Scientist: The target is a quercetin dioxygenase-like cupin family protein from Bacteroidota, possibly just one domain of it: MKQSKEFLLHKEIAVETVGNGVTRQIFGYNSQILLAKITFEKGSIGDVHQHPHVQTSYIESGKFEVMINNSKQILEKGDGFFVPGDTDHGVVCLEAGVIIDTFTPAREDFLK

The starting nanobody, numbered sequentially along its chain, is: DVQLVESGGGLVQPGGSLRLSCAASGRTSRIWIMGWFRQAPGKAREFVVAILESGITFDAVSLEGRFTISRDNAKNTVYLQINSLRPEDTAVYYCASDGRGTYSSIDSEEAYEYWGQGTLVTVSS

Co-folded model of the target and the binder:
Amino acid sequence: MKQSKEFLLHKEIAVETVGNGVTRQIFGYNSQILLAKITFEKGSIGDVHQHPHVQTSYIESGKFEVMINNSKQILEKGDGFFVPGDTDHGVVCLEAGVIIDTFTPAREDFLK
Amino acid sequence: DVQLVESGGGLVQPGGSLRLSCAASGRTSRIWIMGWFRQAPGKAREFVVAILESGITFDAVSLEGRFTISRDNAKNTVYLQINSLRPEDTAVYYCASDGRGTYSSIDSEEAYEYWGQGTLVTVSS
């Protein structure tokens, strides 16, 4: 697997629609780690799913109800959440905003 | 599985009010989102309101806040209060709930895996 550029300018990064009202930009990565910026419109849903990758996430803006397993918490700008591998998680966007997701190892399924 | 049973539909006068109920049974621990949709004769089914387990609500902008949803998590029941009823509110009202893992947008039918049979609301003209 290849790696990204060292400097990642948001205007140069492709915006991919990944769901109704949800877009993704792939920032820095190599085989060991990947950072993605996920932009949500109000009412959009990040599907409940799981993956082997460990994930740490940061709420850059907006407000979200986040589910991890059966636990739910409302998070807003400045908050974060942690998803161990193979753990069900999902989000509902309460106020339009951005979540920064980082995965280890890299989500190769995001890379075309 | 989850089963949803609506009640409370009927004939009402313009300007009146009506309260619908939807009771959920079965694997209710999987329910995060519950909502109401409606289908007027000859029209596509449309989103009315939804409520999260937390009590946070989403409503269709076109309905001007006349529809209020509430939720009793202990009874696994949601209620839809419809105020200032108009003839165009005549429709079959459907309760819906999510099944986890198939969400799209809260106002889209794709977000909801389970559906009730519907209850008819008729507003006299």

Colleague: All structures and binding outcomes here are computational predictions, not measurements.

Scientist: What does I33->A + S104->P do to the starting design, our initial template?

Colleague: It is predicted to bind more weakly. In CDR3, proline loses serine's backbone hydrogen bond with target I45, and neighboring binder S105 comes off target N20. In CDR1, alanine gives up isoleucine's faint contact with target I45 and V92. Disturbed backbone pairing is a plausible cause, though either mutation could contribute.

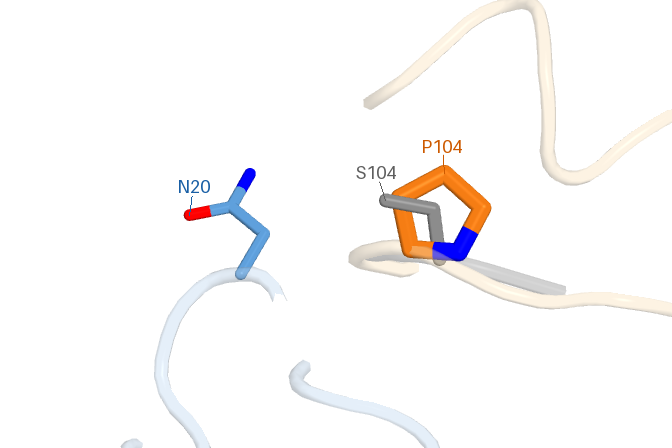
S104->P near target N20, with the old side chain gray, the new one orange and target residues blue. Dashes in these pictures mark polar contacts in a single prediction; the description keeps to bonds found in a majority of the models.

Scientist: And F58->E + G101->Y?

Colleague: That is expected to be a much weaker binder, with no reliable docked arrangement to inspect. In the template, F58 of CDR2 lies against target K42, G43, V92 and L94, while G101 of CDR3 skims target D47 and V48. A charge may suit that largely nonpolar patch poorly, or tyrosine may crowd the loop.

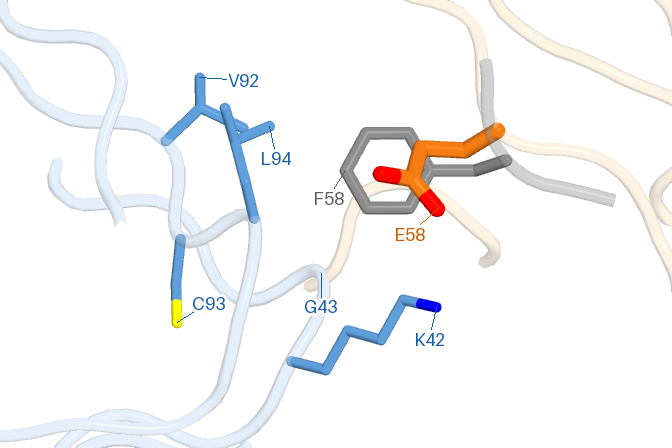
F58->E with target K42, G43, V92, C93 and L94.

Scientist: What about S54->A + F58->L, both in CDR2?

Colleague: It comes out behind in the prediction. Alanine lacks the hydroxyl that hydrogen-bonds to target E65, and leucine keeps only target K42 of phenylalanine's four partners. Binder E53 also stops packing against target K72. Being hydrophobic is apparently not enough to cover the ring's footprint.

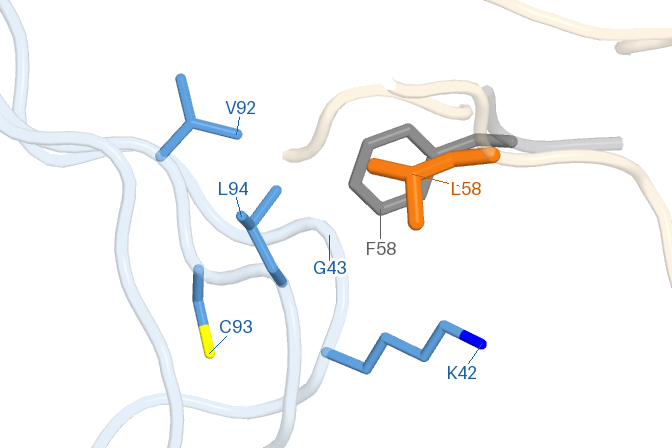
F58->L beside target K42, G43, V92, C93 and L94.

Scientist: How does W32->F + F58->W + G101->L fare?

Colleague: The combination is predicted to be strongly deleterious. W32 in CDR1 spans target V48, E65, M67, K72 and G90 through V92, and hydrogen-bonds to E65. Phenylalanine, smaller and without a ring NH, loses that bond along with V48, K72 and G90. The larger ring at binder 58 misses target V92 and L94, and L101 only grazes target D47. Binder R100 also loses its salt bridge to target D88, and binder D98 nears the like-charged target D47.

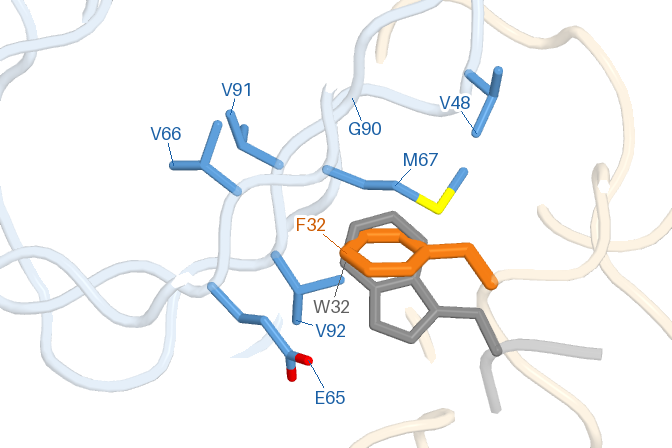
W32->F with target V48, E65, M67, V92 and nearby residues.

Scientist: What happens with E53->L + R100->G + S104->T?

Colleague: This is predicted to be neutral, so the template stays. Two salt bridges go, from binder 53 to target K72 and from binder 100 to target D88. Leucine still rests against K72, threonine keeps the backbone bond with target I45, and binder T102 gains one with target D47. The bridges may be dispensable, or the new contacts may offset them.

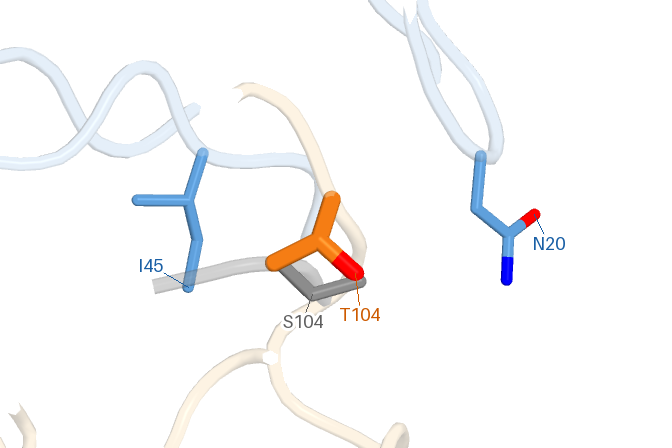
S104->T next to target N20 and I45.

Scientist: And L52->V + S105->G?

Colleague: Binding is predicted to weaken. The shorter valine in CDR2 still reaches target E65 but not V92, which binder F58 also loses. Glycine gives up serine's packing against target N20, and binder S104 loses its backbone bond with target I45. New contacts from binder S54 and Y103 apparently do not compensate.

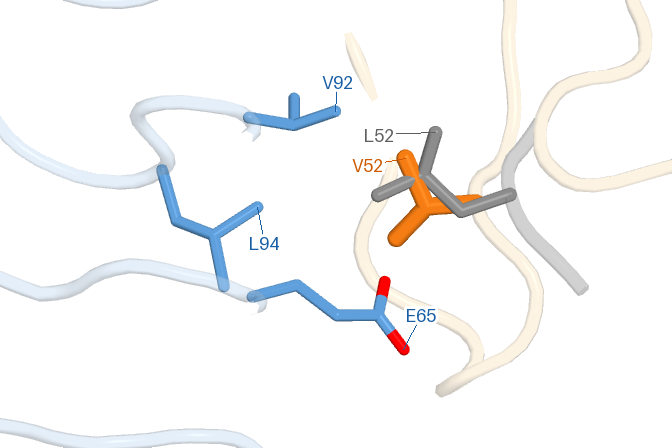
L52->V with target E65, V92 and L94.

Scientist: What does E53->W + I56->W + T102->G give?

Colleague: It is expected to be a stronger binder and becomes the template. W53 lies against target K72 without the salt bridge, and W56 trades target I74 for K63 while keeping L94. Broad rings can cover a lysine's hydrocarbon stem, which may help at both sites. G102 hardly meets target D47, like the threonine before it, but binder G101 gains a backbone hydrogen bond to D47. The individual contributions cannot be separated.

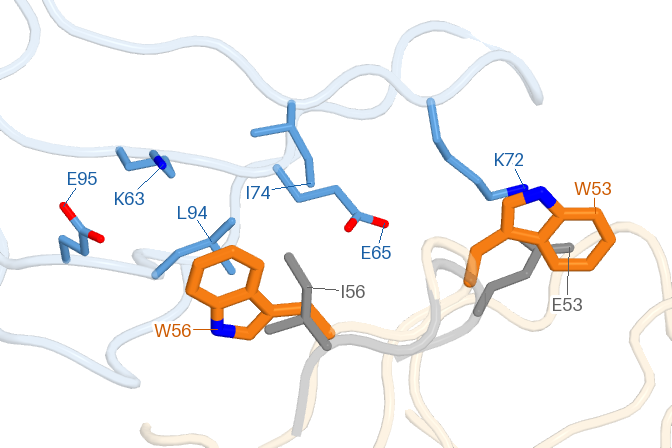
I56->W and E53->W among target K63, E65, K72, I74, L94 and E95.

Scientist: How about I33->P + G102->W on that template?

Colleague: It falls far behind in the prediction. W102 does settle against target D47, but P33 loses isoleucine's contact with target V92. Next door, binder W32 loses target V48 and both its packing and hydrogen bond with target E65. Proline may distort CDR1, or the added bulk in CDR3 may shift the binder.

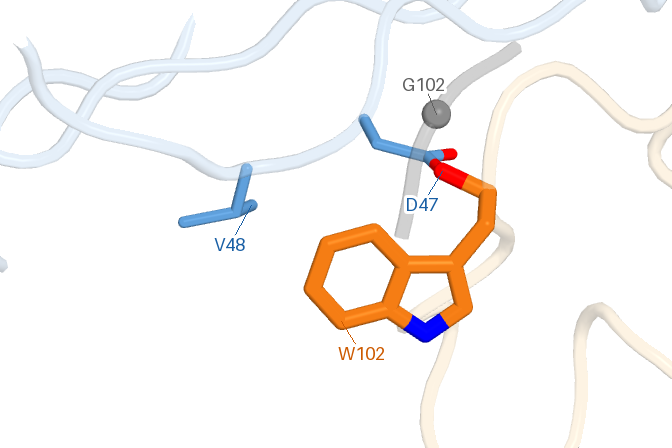
G102->W near target D47 and V48.

Scientist: And F58->N + G102->A?

Colleague: That is predicted to bind more weakly. Small, polar asparagine merely brushes target K42 and leaves the rest of phenylalanine's patch. Binder W56 shifts from target K63 to K42. A102 adds no real contact, and binder G101 loses its bond to target D47.

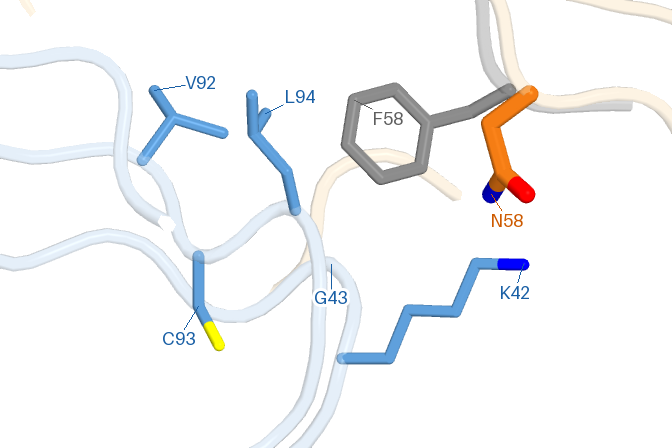
F58->N with target K42, G43, V92, C93 and L94.

Scientist: What about Y103->G + S105->K in CDR3?

Colleague: This design is predicted to bind more tightly, and both mutations enter the template. Lysine turns serine's glancing contacts into packing against target N20, E41 and S44, with a salt bridge to E41. Glycine surrenders tyrosine's contacts with target V18, G19, V22 and G46, but its backbone bonds to target D47 as binder G101 lets go. Lysine's reach and charge may outweigh the missing ring, though that is an inference.

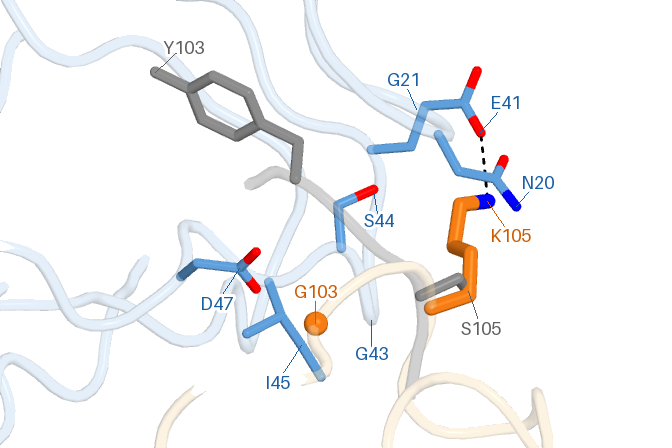
S105->K and Y103->G with target N20, E41, S44, D47 and their neighbors.

Scientist: How does S29->L + W32->Y + I33->M in CDR1 turn out?

Colleague: It is expected to be a far weaker binder. Tyrosine retains only target K72 and V92 from tryptophan's broad footprint, and its hydroxyl does not replace the bond to target E65. M33 gains packing against target I45, while L29 loses serine's slight touch on target N70. The shrunken contact at binder 32 seems the likeliest cause.

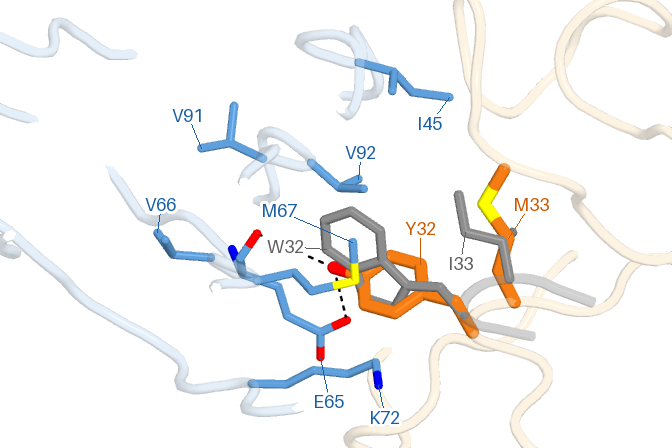
W32->Y and I33->M with target I45, E65, M67, K72, V92 and nearby residues.

Scientist: And W53->N + F58->L?

Colleague: The pair is predicted to be deleterious. Asparagine still lies against target K72, but leucine scarcely reaches target K42 and leaves G43, V92 and L94. Binder W56 loses target K63 as well. This echoes the earlier leucine at binder 58, with a different accompanying mutation.

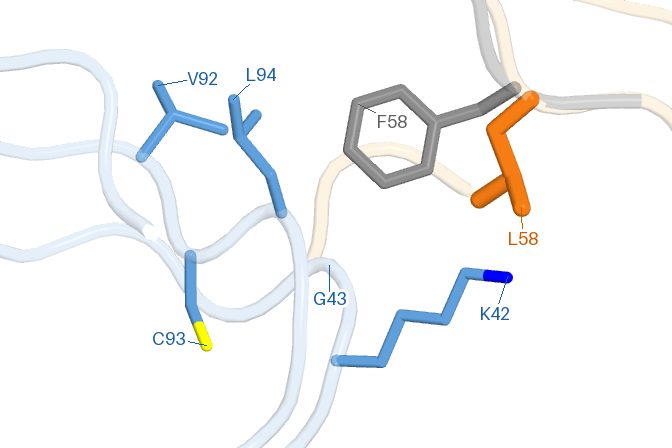
F58->L alongside target K42, G43, V92, C93 and L94.

Scientist: What does D98->Q + G103->Y do?

Colleague: It comes out ahead in the prediction and becomes the template. The restored tyrosine exchanges glycine's bond to target D47 for contact with target V18, G19, V22, F40 and G46. Binder W32 adds target V66, and the backbone of binder W53 bonds to target E65. Neither residue at binder 98 makes steady contact, though removing a negative charge could help near target D47. The earlier gain may have come despite losing tyrosine.

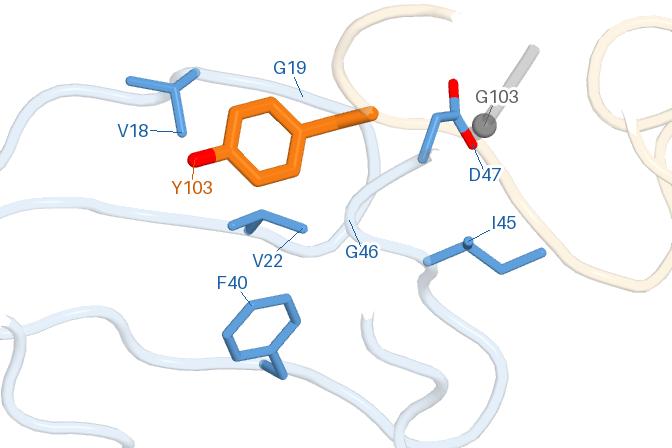
G103->Y with target V18, G19, V22, F40, G46 and their neighbors, the old binder overlaid on the new pose.

Scientist: What about W56->F + R100->K + I106->T?

Colleague: Weaker binding is predicted. Phenylalanine keeps target L94 but loses K63, and lysine, despite its charge, does not reproduce arginine's salt bridge to target D88. T106 preserves isoleucine's backbone bond with target G43 and its packing against G43 and I45, so the visible losses lie elsewhere.

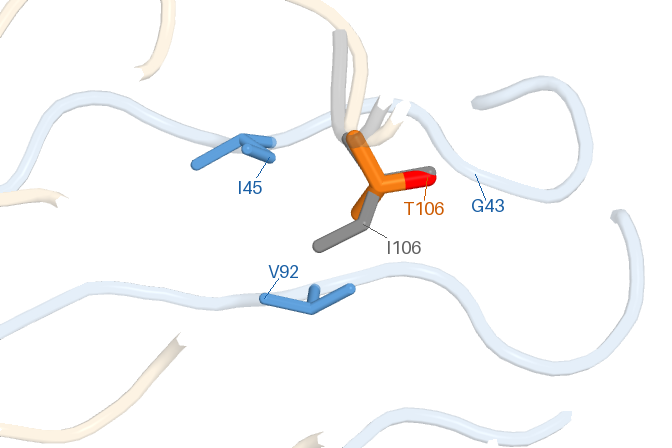
I106->T with target G43, I45 and V92.

Scientist: And W53->H + S104->W?

Colleague: That is expected to be a weaker binder. Histidine stays against target K72, but the backbone bond to target E65 goes. W104 keeps the backbone pairing with target I45, yet loses the hydrogen bond serine makes to target D47 in this template. Binder R100 loses its salt bridge and G101 its backbone bond with target V48, suggesting that CDR3 rearranges around the bulk.

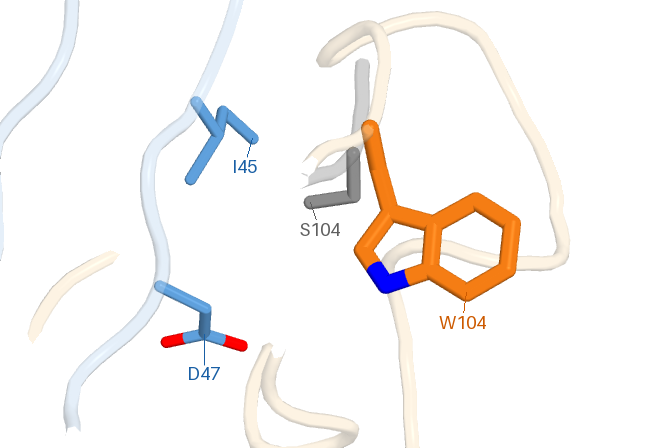
S104->W beside target I45 and D47.

Scientist: How does W32->E + R100->A do?

Colleague: It is predicted to bind much more weakly. Glutamate holds none of tryptophan's contacts, plausibly because the site is largely nonpolar and already includes the acidic target E65. Alanine drops the bridge to target D88, but an earlier design lost that with no net change, so suspicion falls mainly on binder 32.

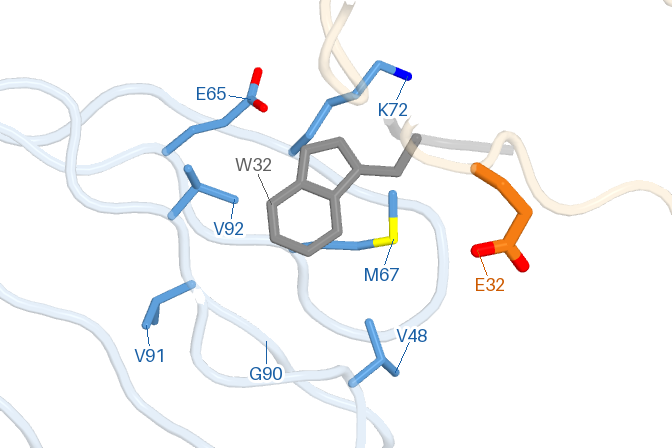
W32->E with target V48, E65, M67, K72, G90, V91 and V92.

Scientist: What happens with L52->Q + I106->L?

Colleague: The prediction puts it far behind, and yields no trustworthy pose. In the template, L52 rests against target E65 and V92, while I106 pairs with the backbone of target G43 and lies against I45. A polar amide beside V92, or different branching at binder 106, might disrupt the fit, but no new contacts are available to tell.

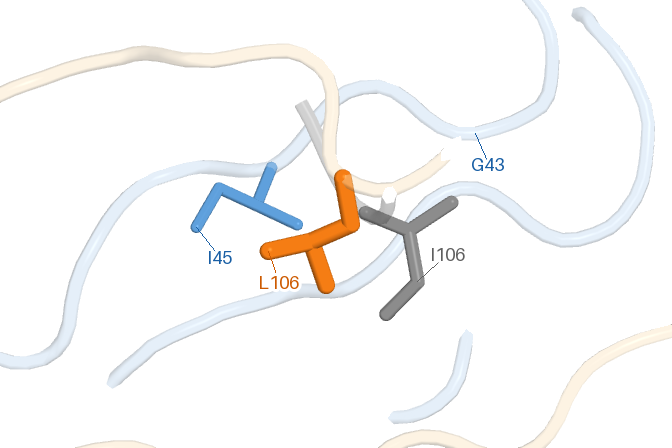
I106->L near target G43 and I45.

Scientist: And Y103->D + S104->P?

Colleague: This is predicted to be deleterious. Aspartate gains hydrogen bonds to the backbone of target N20 and D47, but keeps only G19 of the ring's partners and puts a negative charge near D47. Proline retains the backbone bond with target I45 this time, while losing serine's bond to D47. Binder G101 and G102 lose their backbone pairing with target V48 and D47.

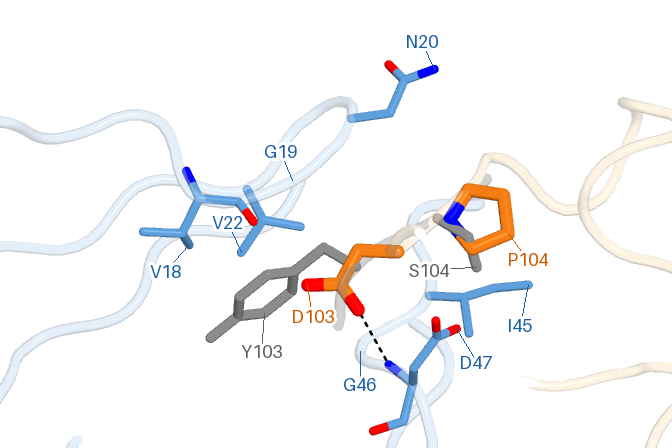
Y103->D and S104->P with target V18, G19, N20, V22, I45, G46 and D47.

Scientist: Which design is best overall?

Colleague: The template carrying E53->W + I56->W + D98->Q + T102->G + S105->K, with Y103 restored. It is predicted to bind far more tightly than the starting design, with a confidently modelled interface: DVQLVESGGGLVQPGGSLRLSCAASGRTSRIWIMGWFRQAPGKAREFVVAILWSGWTFDAVSLEGRFTISRDNAKNTVYLQINSLRPEDTAVYYCASQGRGGYSKIDSEEAYEYWGQGTLVTVSS

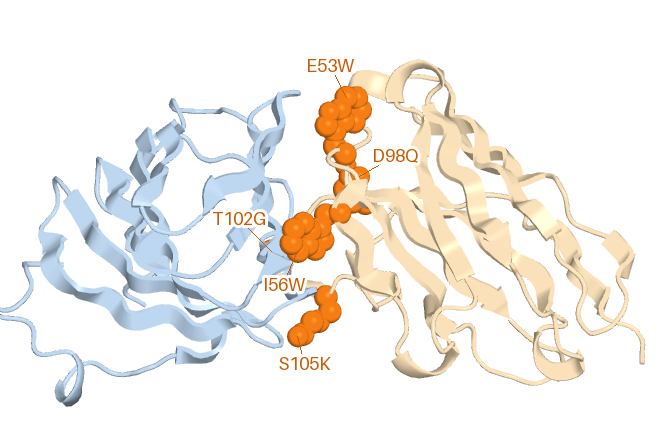
The final complex, with the target pale blue, the binder pale orange and side chains that differ from the start as orange spheres.

Scientist: So what does this target want from a binder?

Colleague: The predictions favor a hydrophobic core around target V92, built from binder W32, I33, L52 and F58. Tryptophan at 32 offers both breadth and a hydrogen bond to target E65, and every design replacing it is predicted to be much weaker. Phenylalanine at 58 covers its patch better than any smaller, larger or polar alternative tried. Around this core, they favor binder S54 bonding to E65, and tryptophans at binder 53 and 56 against target K72 and K63.

In CDR3, they favor backbone pairing from binder G101, G102, S104 and I106 to target V48, D47, I45 and G43. That goes with glycines at 101 and 102, a small hydroxyl side chain at 104, tyrosine at 103 against target V18, V22 and F40, and lysine at 105 reaching target E41. The bridge from binder R100 to target D88 looks less essential.

The predictions disfavor acidic residues at binder 32, 58 and 103, proline at 33 or 104, bulk at 101, 102 or 104, and a shorter or polar side chain at 52. Since every design changes several residues together, these preferences remain inferences.